# Editing a nanobody against a DUF2288 protein

The target is a DUF2288 domain-containing protein from Kangiellaceae, and the sequence used here may be just one domain of it.

Target sequence: MNKDKDSQQNDLEQKTDSFTQLTPREELVAKLNGETAIVAWKEIERFFAKGNLLLIDQDVDLINCAADLSLDNAEEIKPLIDSEKIQRMPMEFVKENCKPETEFWTVVVAPYILSQLKK

Starting nanobody: EVQVVESGGGLVQPGGSLRLSCAASGFSSTSFIFLMGWYRQAPGNQHERVAIIGLPDRTEYPDSVKGRFTISRDNAKNTGYLQMNSLKSEDTAVYYCAAGDSFSSSDGYWGQGTQVTVSS

This is the structural model for those sequences.
Amino acid sequence: MNKDKDSQQNDLEQKTDSFTQLTPREELVAKLNGETAIVAWKEIERFFAKGNLLLIDQDVDLINCAADLSLDNAEEIKPLIDSEKIQRMPMEFVKENCKPETEFWTVVVAPYILSQLKK
Amino acid sequence: EVQVVESGGGLVQPGGSLRLSCAASGFSSTSFIFLMGWYRQAPGNQHERVAIIGLPDRTEYPDSVKGRFTISRDNAKNTGYLQMNSLKSEDTAVYYCAAGDSFSSSDGYWGQGTQVTVSS
Repeated sequence: MNKDKDSQQNDLEQKTDSFTQLTPREELVAKLNGETAIVAWKEIERFFAKGNLLLIDQDVDLINCAADLSLDNAEEIKPLIDSEKIQRMPMEFVKENCKPETEFWTVVVAPYILSQLKK
Repeated sequence: EVQVVESGGGLVQPGGSLRLSCAASGFSSTSFIFLMGWYRQAPGNQHERVAIIGLPDRTEYPDSVKGRFTISRDNAKNTGYLQMNSLKSEDTAVYYCAAGDSFSSSDGYWGQGTQVTVSS
């Protein structure tokens, strides 16, 4: 249930603006979606070596995950970390899955690159 | 086991500088730290947040230290830093580092603190 309905009483003036404008989260999602790219492992391997490469599980929405990390949305992110759906790229994953041409969906949430194996 | 250790505190004259370090250890090789913060406490006062760094490299400072303090991090070493410039006597406190996947107070990893004394 949306307990933020109390704050909508302050929205009388902003109601028209929010009806016709993107919310801050929606703007961020659009930006992140436009910044998402397919890259080969050879192009991101250096970030793995620096500890800046994160592996995002294939059943996770990459863009929403990136947005939640950027907004410090702990309620959404903590379960993903606890279940290892977001983690620093594991050496074992690299050994089993990564050749120089292996493709990943990627998006930057500095200092990390979020990467998700492309099917 | 996870540990956070602060270092770099000491005695400095007003107008001086110090660089604090926050070393995190005991994490698994797949763990990462996406939030890090510095807090301080003078005797008789509550903890005051003086810097936080999150994602994407988002930094926040209270007005009392903005422009004088800079937080940074080195992910390869799991280490954070607080550069403190133009120090004032009011900055005298024990400085604590906190690191983790959330700064809701019960789930973060906290160090034992390092003393900073600014005295003329």

The site on the target spans helix residues such as Leu69, Ile77 and Ile81, strand residues such as Leu54, Arg88 and Tyr112, and nearby loops. Numbering runs sequentially along each chain and follows no antibody scheme.

All structures and binding effects here are a prediction model's plausible guesses, with nothing measured. Each round edits the current lead and is compared with it.

1. What does D101G do in CDR3? The binder's Asp101 forms a salt bridge with target Lys78, but also sits near the like charge of target Asp82. The edit is computed to be unfavorable, and the starting design stays. The variant has no reliable pose, though losing the salt bridge may cost more than relieving the repulsion saves.

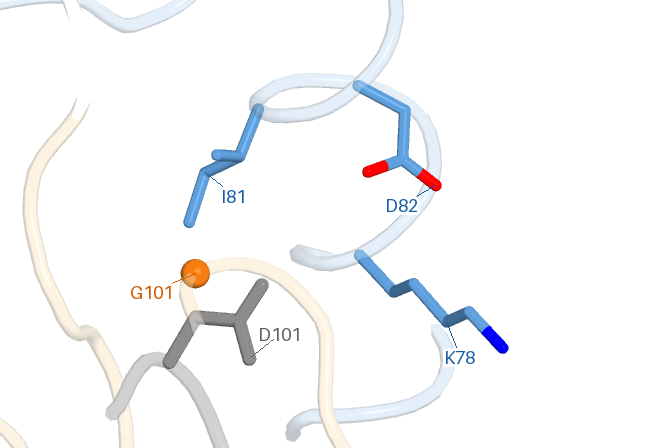
D101G near target Lys78, Ile81 and Asp82, with the old side chain gray, the new one orange and target residues blue. Here and below, any dashes link polar atoms that lie close in one sampled model; the discussion ignores those that don't recur across predictions.

2. How do F32I in CDR1 and G54R in CDR2 fare together? Phe32 rests against target Leu54, Ile81, Ile86, Gln87 and Tyr112, while Gly54 has no stable contact. The pair brings a large predicted gain and becomes the current lead. Ile32 keeps all those partners except Tyr112, and Arg54 forms a salt bridge with target Asp72. Nearby contacts shift: binder Arg58 now meets Asp72 too, while binder Ile33 loses its backbone hydrogen bond to Tyr112. A smaller hydrophobe and better charge pairing could both help, but neither edit can be credited alone.

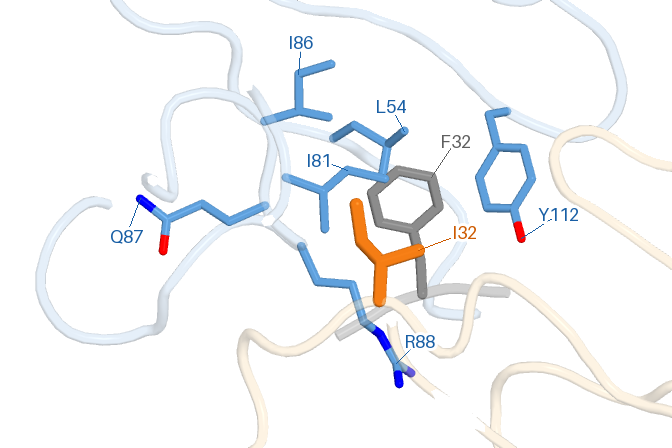
F32I among target Leu54, Ile81, Ile86, Gln87 and Tyr112.

3. What comes of P56F in CDR2? Pro56 lies against target Leu69, Val109 and Tyr112. This variant is predicted to bind worse and is set aside. Phe56 keeps those partners and adds target Ser70, but binder Leu55 lets go of Leu69, and binder Arg58 stops packing against target Asp72. Proline's rigid ring probably holds the loop in a shape that suits its neighbors.

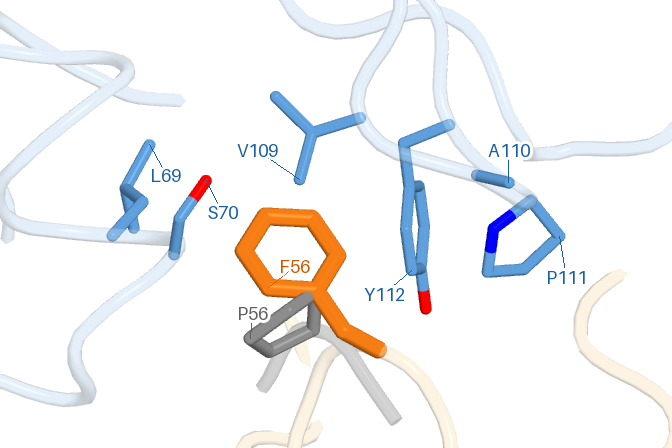
P56F beside target Leu69, Ser70, Val109 and Tyr112.

4. How does CDR2 respond to R58Y? Arg58 lies against target Asp72, forms a salt bridge with it, and hydrogen bonds to the backbone of target Ser70. The predicted loss is large, so arginine stays. No dependable pose emerges, but a neutral tyrosine cannot replace the charge pairing, which is a likely cause.

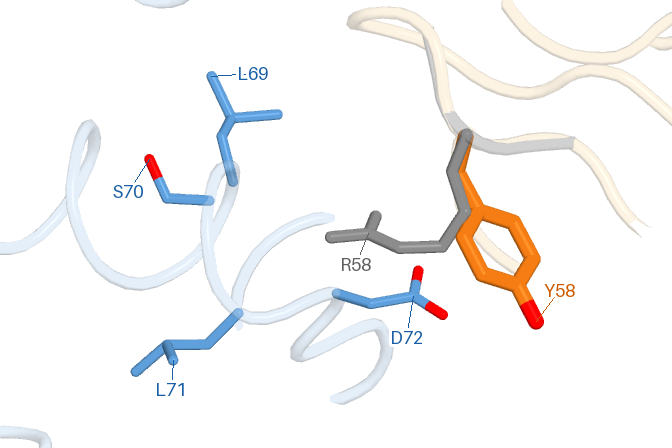
R58Y overlaid on the current lead's pose, near target Ser70 and Asp72.

5. What about S29Y in CDR1? Ser29 only grazes target Arg88. The edit is computed to be strongly unfavorable and is dropped. The variant cannot be placed with confidence, and serine's slight contact does not explain so large an effect.

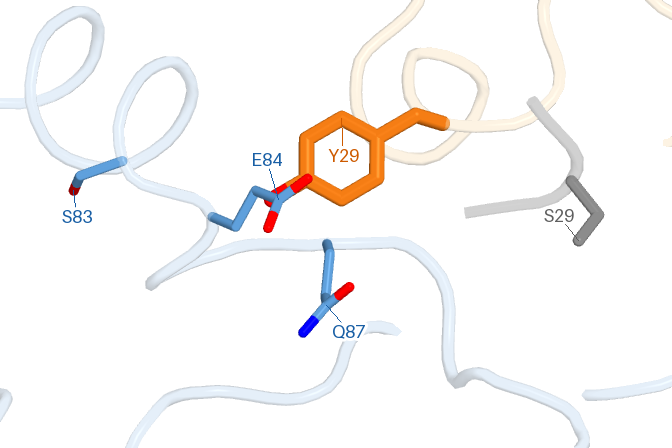
S29Y overlaid on the current lead's pose, near target Ser83, Glu84 and Gln87.

6. What happens next door with T30I? Thr30 touches target Pro90 and shares a backbone-to-backbone hydrogen bond with target Arg88. The variant is predicted to bind far worse, leaving the current lead in place. Its binding geometry is uncertain. Isoleucine keeps threonine's branching but is larger and lacks the hydroxyl, so it may disturb the close backbone pairing.

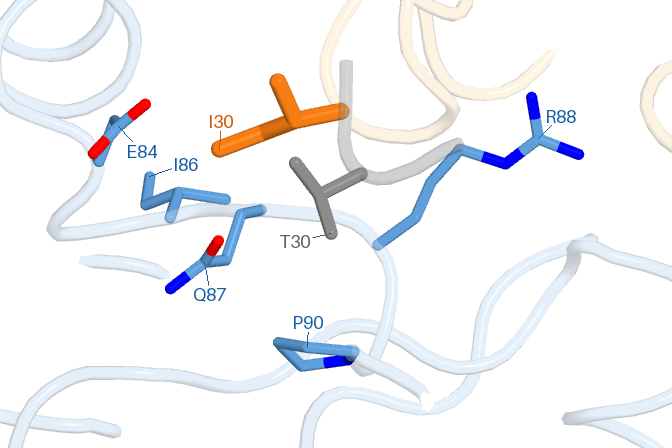
T30I overlaid on the current lead's pose, near target Gln87, Arg88 and Pro90.

7. Does L35W make a difference? Leu35, in CDR1, has no lasting contact with the target. The result is a large predicted gain, and the edit is carried forward. Trp35 makes no steady contact either, but its neighbors change: binder Ile32 reaches target Tyr112, binder Ile33 regains its backbone hydrogen bond to that tyrosine, and binder Phe34 meets target Leu69. Some CDR2 contacts go, including the salt bridge from Arg54 to target Asp72. The larger ring may brace CDR1 in a shape that fits the hydrophobic surface better.

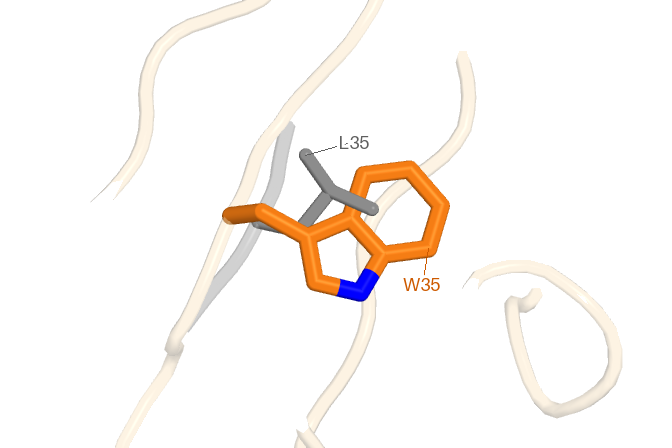
L35W with the previous binder overlaid on the new pose and no target residue close enough to draw.

8. What follows from M36F, one position along? Met36 also lacks a stable target contact. The edit is computed to be favorable and joins the current lead. Phe36 stays off the interface, while the binder's framework Arg73 gains a hydrogen bond to target Tyr112. The effect is presumably indirect, perhaps through firmer packing within the nanobody.

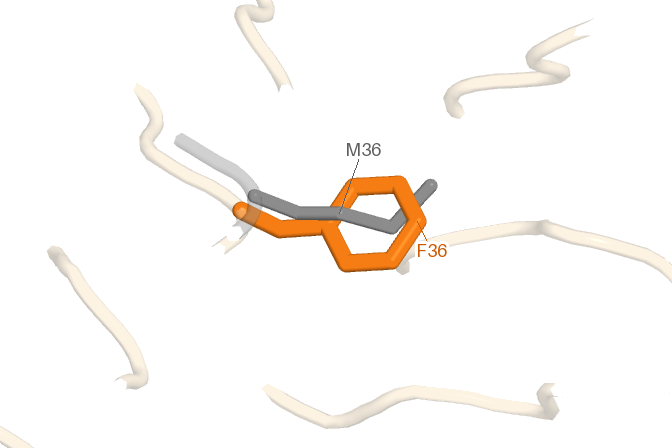
M36F, with no target residue near enough to show.

9. How do S29R and S31P work as a pair in CDR1? Ser29 brushes target Arg88, and Ser31 makes a backbone hydrogen bond to it. Together they give a predicted loss and are not kept. Arg29 forms a salt bridge with target Glu84, and Pro31 retains the hydrogen bond. However, binder Thr30 now merely rests on Arg88, losing its backbone bond there and its packing against target Gln87 and Pro90. That displacement seems to outweigh the new charge pair.

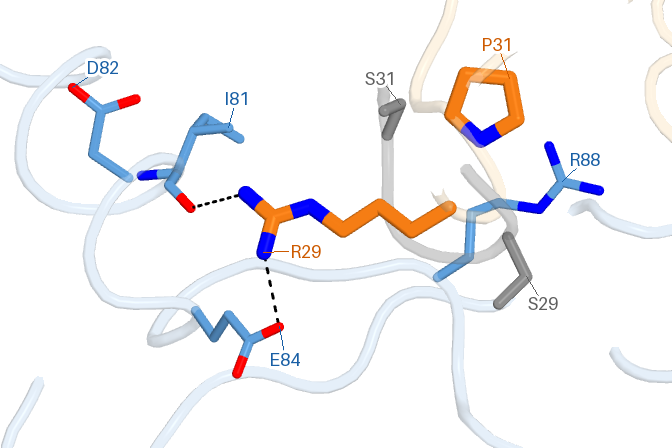
S29R and S31P near target Glu84 and Arg88, with the previous binder overlaid on the new pose.

10. What if I32H in CDR1 is combined with P56D in CDR2? Ile32 contacts target Leu54, Ile86, Gln87 and Tyr112, and Pro56 now sits against target Ser70, Val109 and Ala110. The combination is predicted to bind far worse and is discarded. There is no trustworthy pose to inspect. Both edits bring polar groups to largely nonpolar surfaces, where shedding water is costly, and either could be responsible.

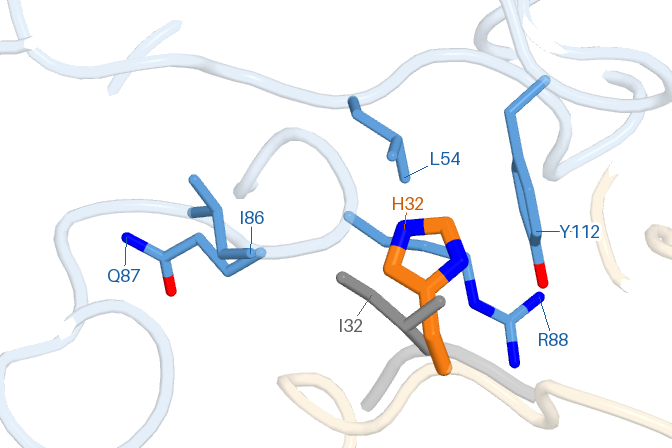
I32H overlaid on the current lead's pose, among target Leu54, Ile86, Gln87 and Tyr112.

11. What does L55M change in CDR2? Leu55 leans on target Tyr112. The swap is computed to be unfavorable, so leucine remains. Met55 keeps Tyr112 and adds target Leu69, and binder Pro56 and Asn75 gain interactions with Tyr112. In CDR1, though, Ile32 and Ile33 lose their hold on that tyrosine, and Phe34 leaves Leu69. The longer side chain may compete with CDR1 for the same patch.

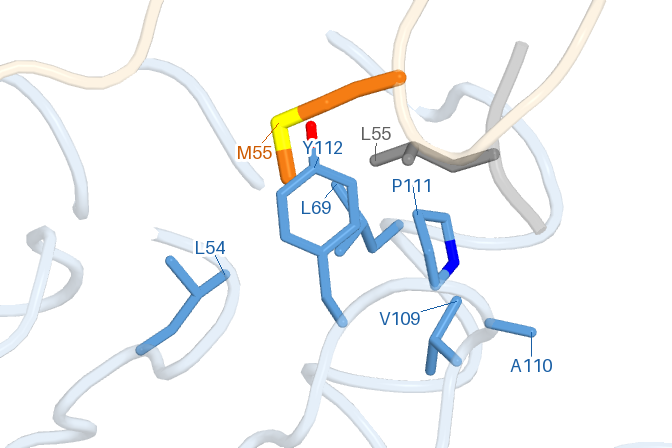
L55M near target Leu69, Val109 and Tyr112.

12. What does S29R do alone? Ser29 has only its glancing contact with target Arg88. Predicted binding is essentially unchanged, and the current lead stands. Arg29 likewise just skims Arg88. This suggests that the predicted loss in round 9 comes from Pro31 or the combination, and that size alone does not explain tyrosine's result in round 5.

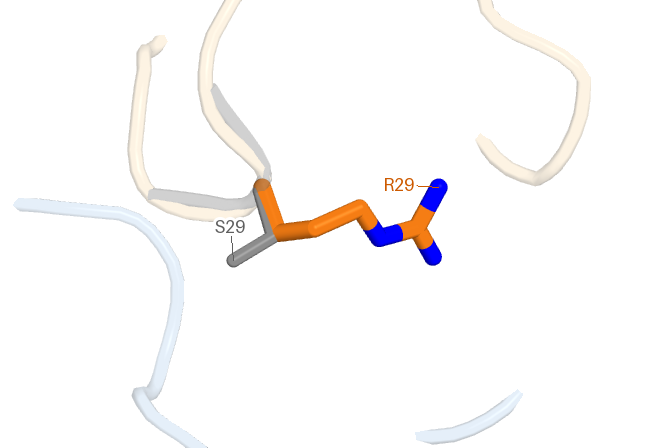
S29R, with no target residue within drawing distance.

13. How does CDR1 take T30P? Thr30 sits against target Gln87 and Pro90 while pairing with the backbone of target Arg88. A large predicted loss follows, and threonine is retained. The pose is unresolved, but proline restricts the backbone and has no amide hydrogen, so it may upset the same pairing that isoleucine is suspected of disturbing.

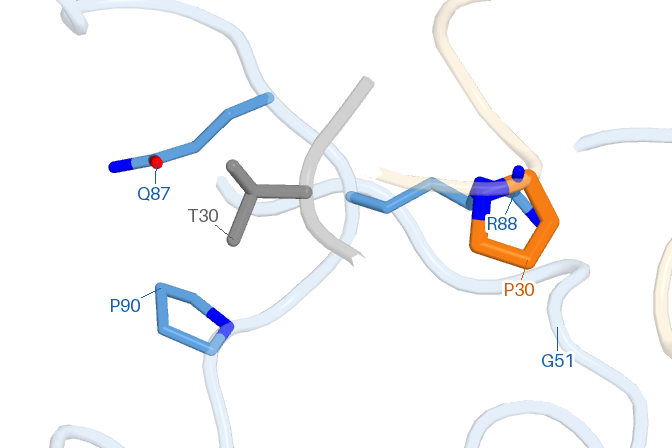
T30P overlaid on the current lead's pose, beside target Gln87, Arg88 and Pro90.

14. Where do T30N and L55R take the design? In CDR1, Thr30 holds target Gln87, Arg88 and Pro90, and in CDR2, Leu55 touches target Tyr112. The pair is computed to be strongly unfavorable and is left behind. No clear pose is available. Asparagine may lack the shape that threonine supplies, and arginine brings charge to a hydrophobic contact, but their effects cannot be separated.

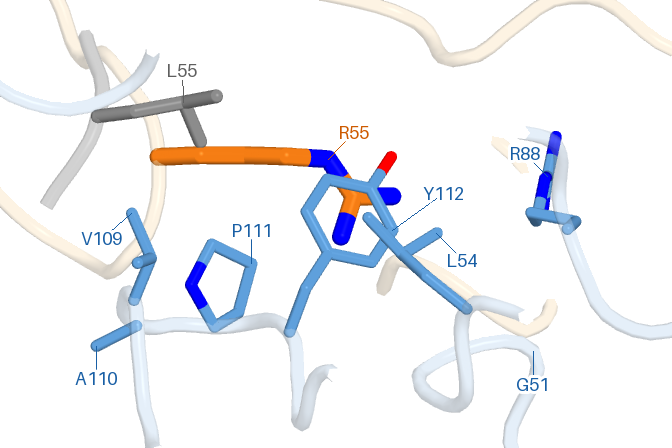
L55R overlaid on the current lead's pose, near target Leu54, Arg88, Val109 and Tyr112.

15. What is the effect of P56R? Pro56 fits against target Ser70, Val109 and Ala110. The variant is predicted to bind worse, so proline stays. Arg56 gains a salt bridge with target Asp72 and hydrogen bonds to the backbone of target Leu69 and Ser70. Meanwhile, binder Ile32 loses target Ile86 and Tyr112, and binder Ile33 loses its bond to Tyr112. As with phenylalanine here, local gains appear to come at the expense of the wider fit.

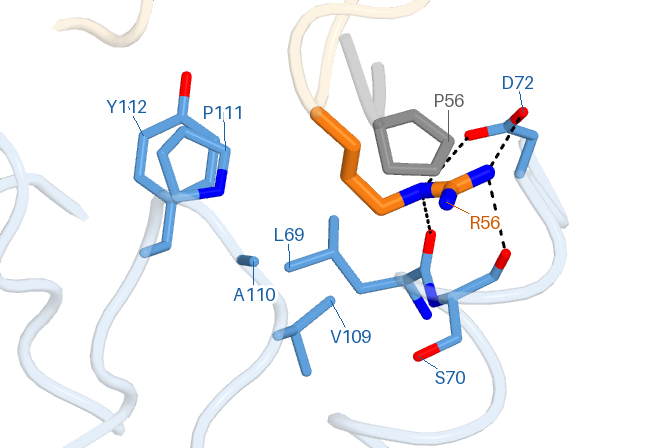
P56R near target Leu69, Ser70, Asp72 and Val109, with the previous binder overlaid on the new pose.

16. How do S28T in CDR1 and D57G in CDR2 turn out? Ser28 scarcely reaches target Arg88, while Asp57 pairs backbones with target Ala110 and packs against it and target Pro111. The outcome is a predicted loss, and neither edit is adopted. Thr28 remains marginal. Gly57 keeps the backbone bond but loses the packing, and binder Pro56 also parts from Ala110. Glycine's missing side chain and added flexibility are the likelier cause, although that edit is not tested alone.

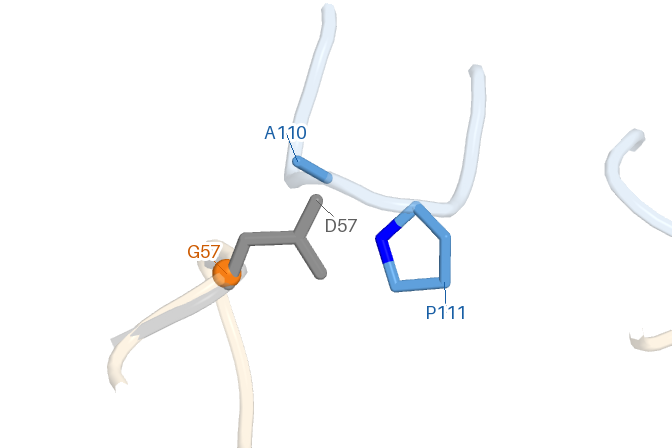
D57G beside target Ala110 and Pro111.

The best design overall comes from round 8. It carries F32I, G54R, L35W and M36F, has a confidently modeled interface, and is predicted to bind far better than the start.

Final nanobody: EVQVVESGGGLVQPGGSLRLSCAASGFSSTSIIFWFGWYRQAPGNQHERVAIIRLPDRTEYPDSVKGRFTISRDNAKNTGYLQMNSLKSEDTAVYYCAAGDSFSSSDGYWGQGTQVTVSS

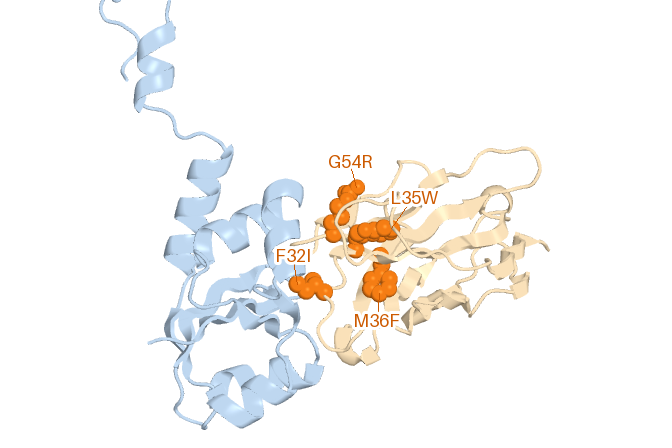
The final complex, with the target pale blue, the binder pale orange and side chains that differ from the start as orange spheres.

For this target, the predictions favor hydrophobic packing framed by backbone hydrogen bonds. In CDR1, that means threonine at 30 pairing with target Arg88, a branched hydrophobe at 32 against target Leu54, Ile86 and Tyr112, and the backbone of Ile33 bonded to that tyrosine. Aromatic residues at binder positions 35 and 36 are favored, apparently as indirect support. Binder Phe34 and Phe103 cover target Leu69 and Ile77, and framework Arg73, Asn75, Ala76 and Asn78 add hydrogen bonds, though none of these is varied.

In CDR2, the predictions favor leucine at 55, proline at 56, a side chain at 57 that packs against target Ala110 and Pro111, and arginine at 58 facing target Asp72. In CDR3, aspartate at 101 is preferred to glycine. They argue against replacing binder Thr30 or placing tyrosine at 29 and, less directly because the edits are paired, against proline at 31 and polar residues at 32 or 55. They also disfavor new contacts that loosen CDR1's hold on target Arg88 and Tyr112.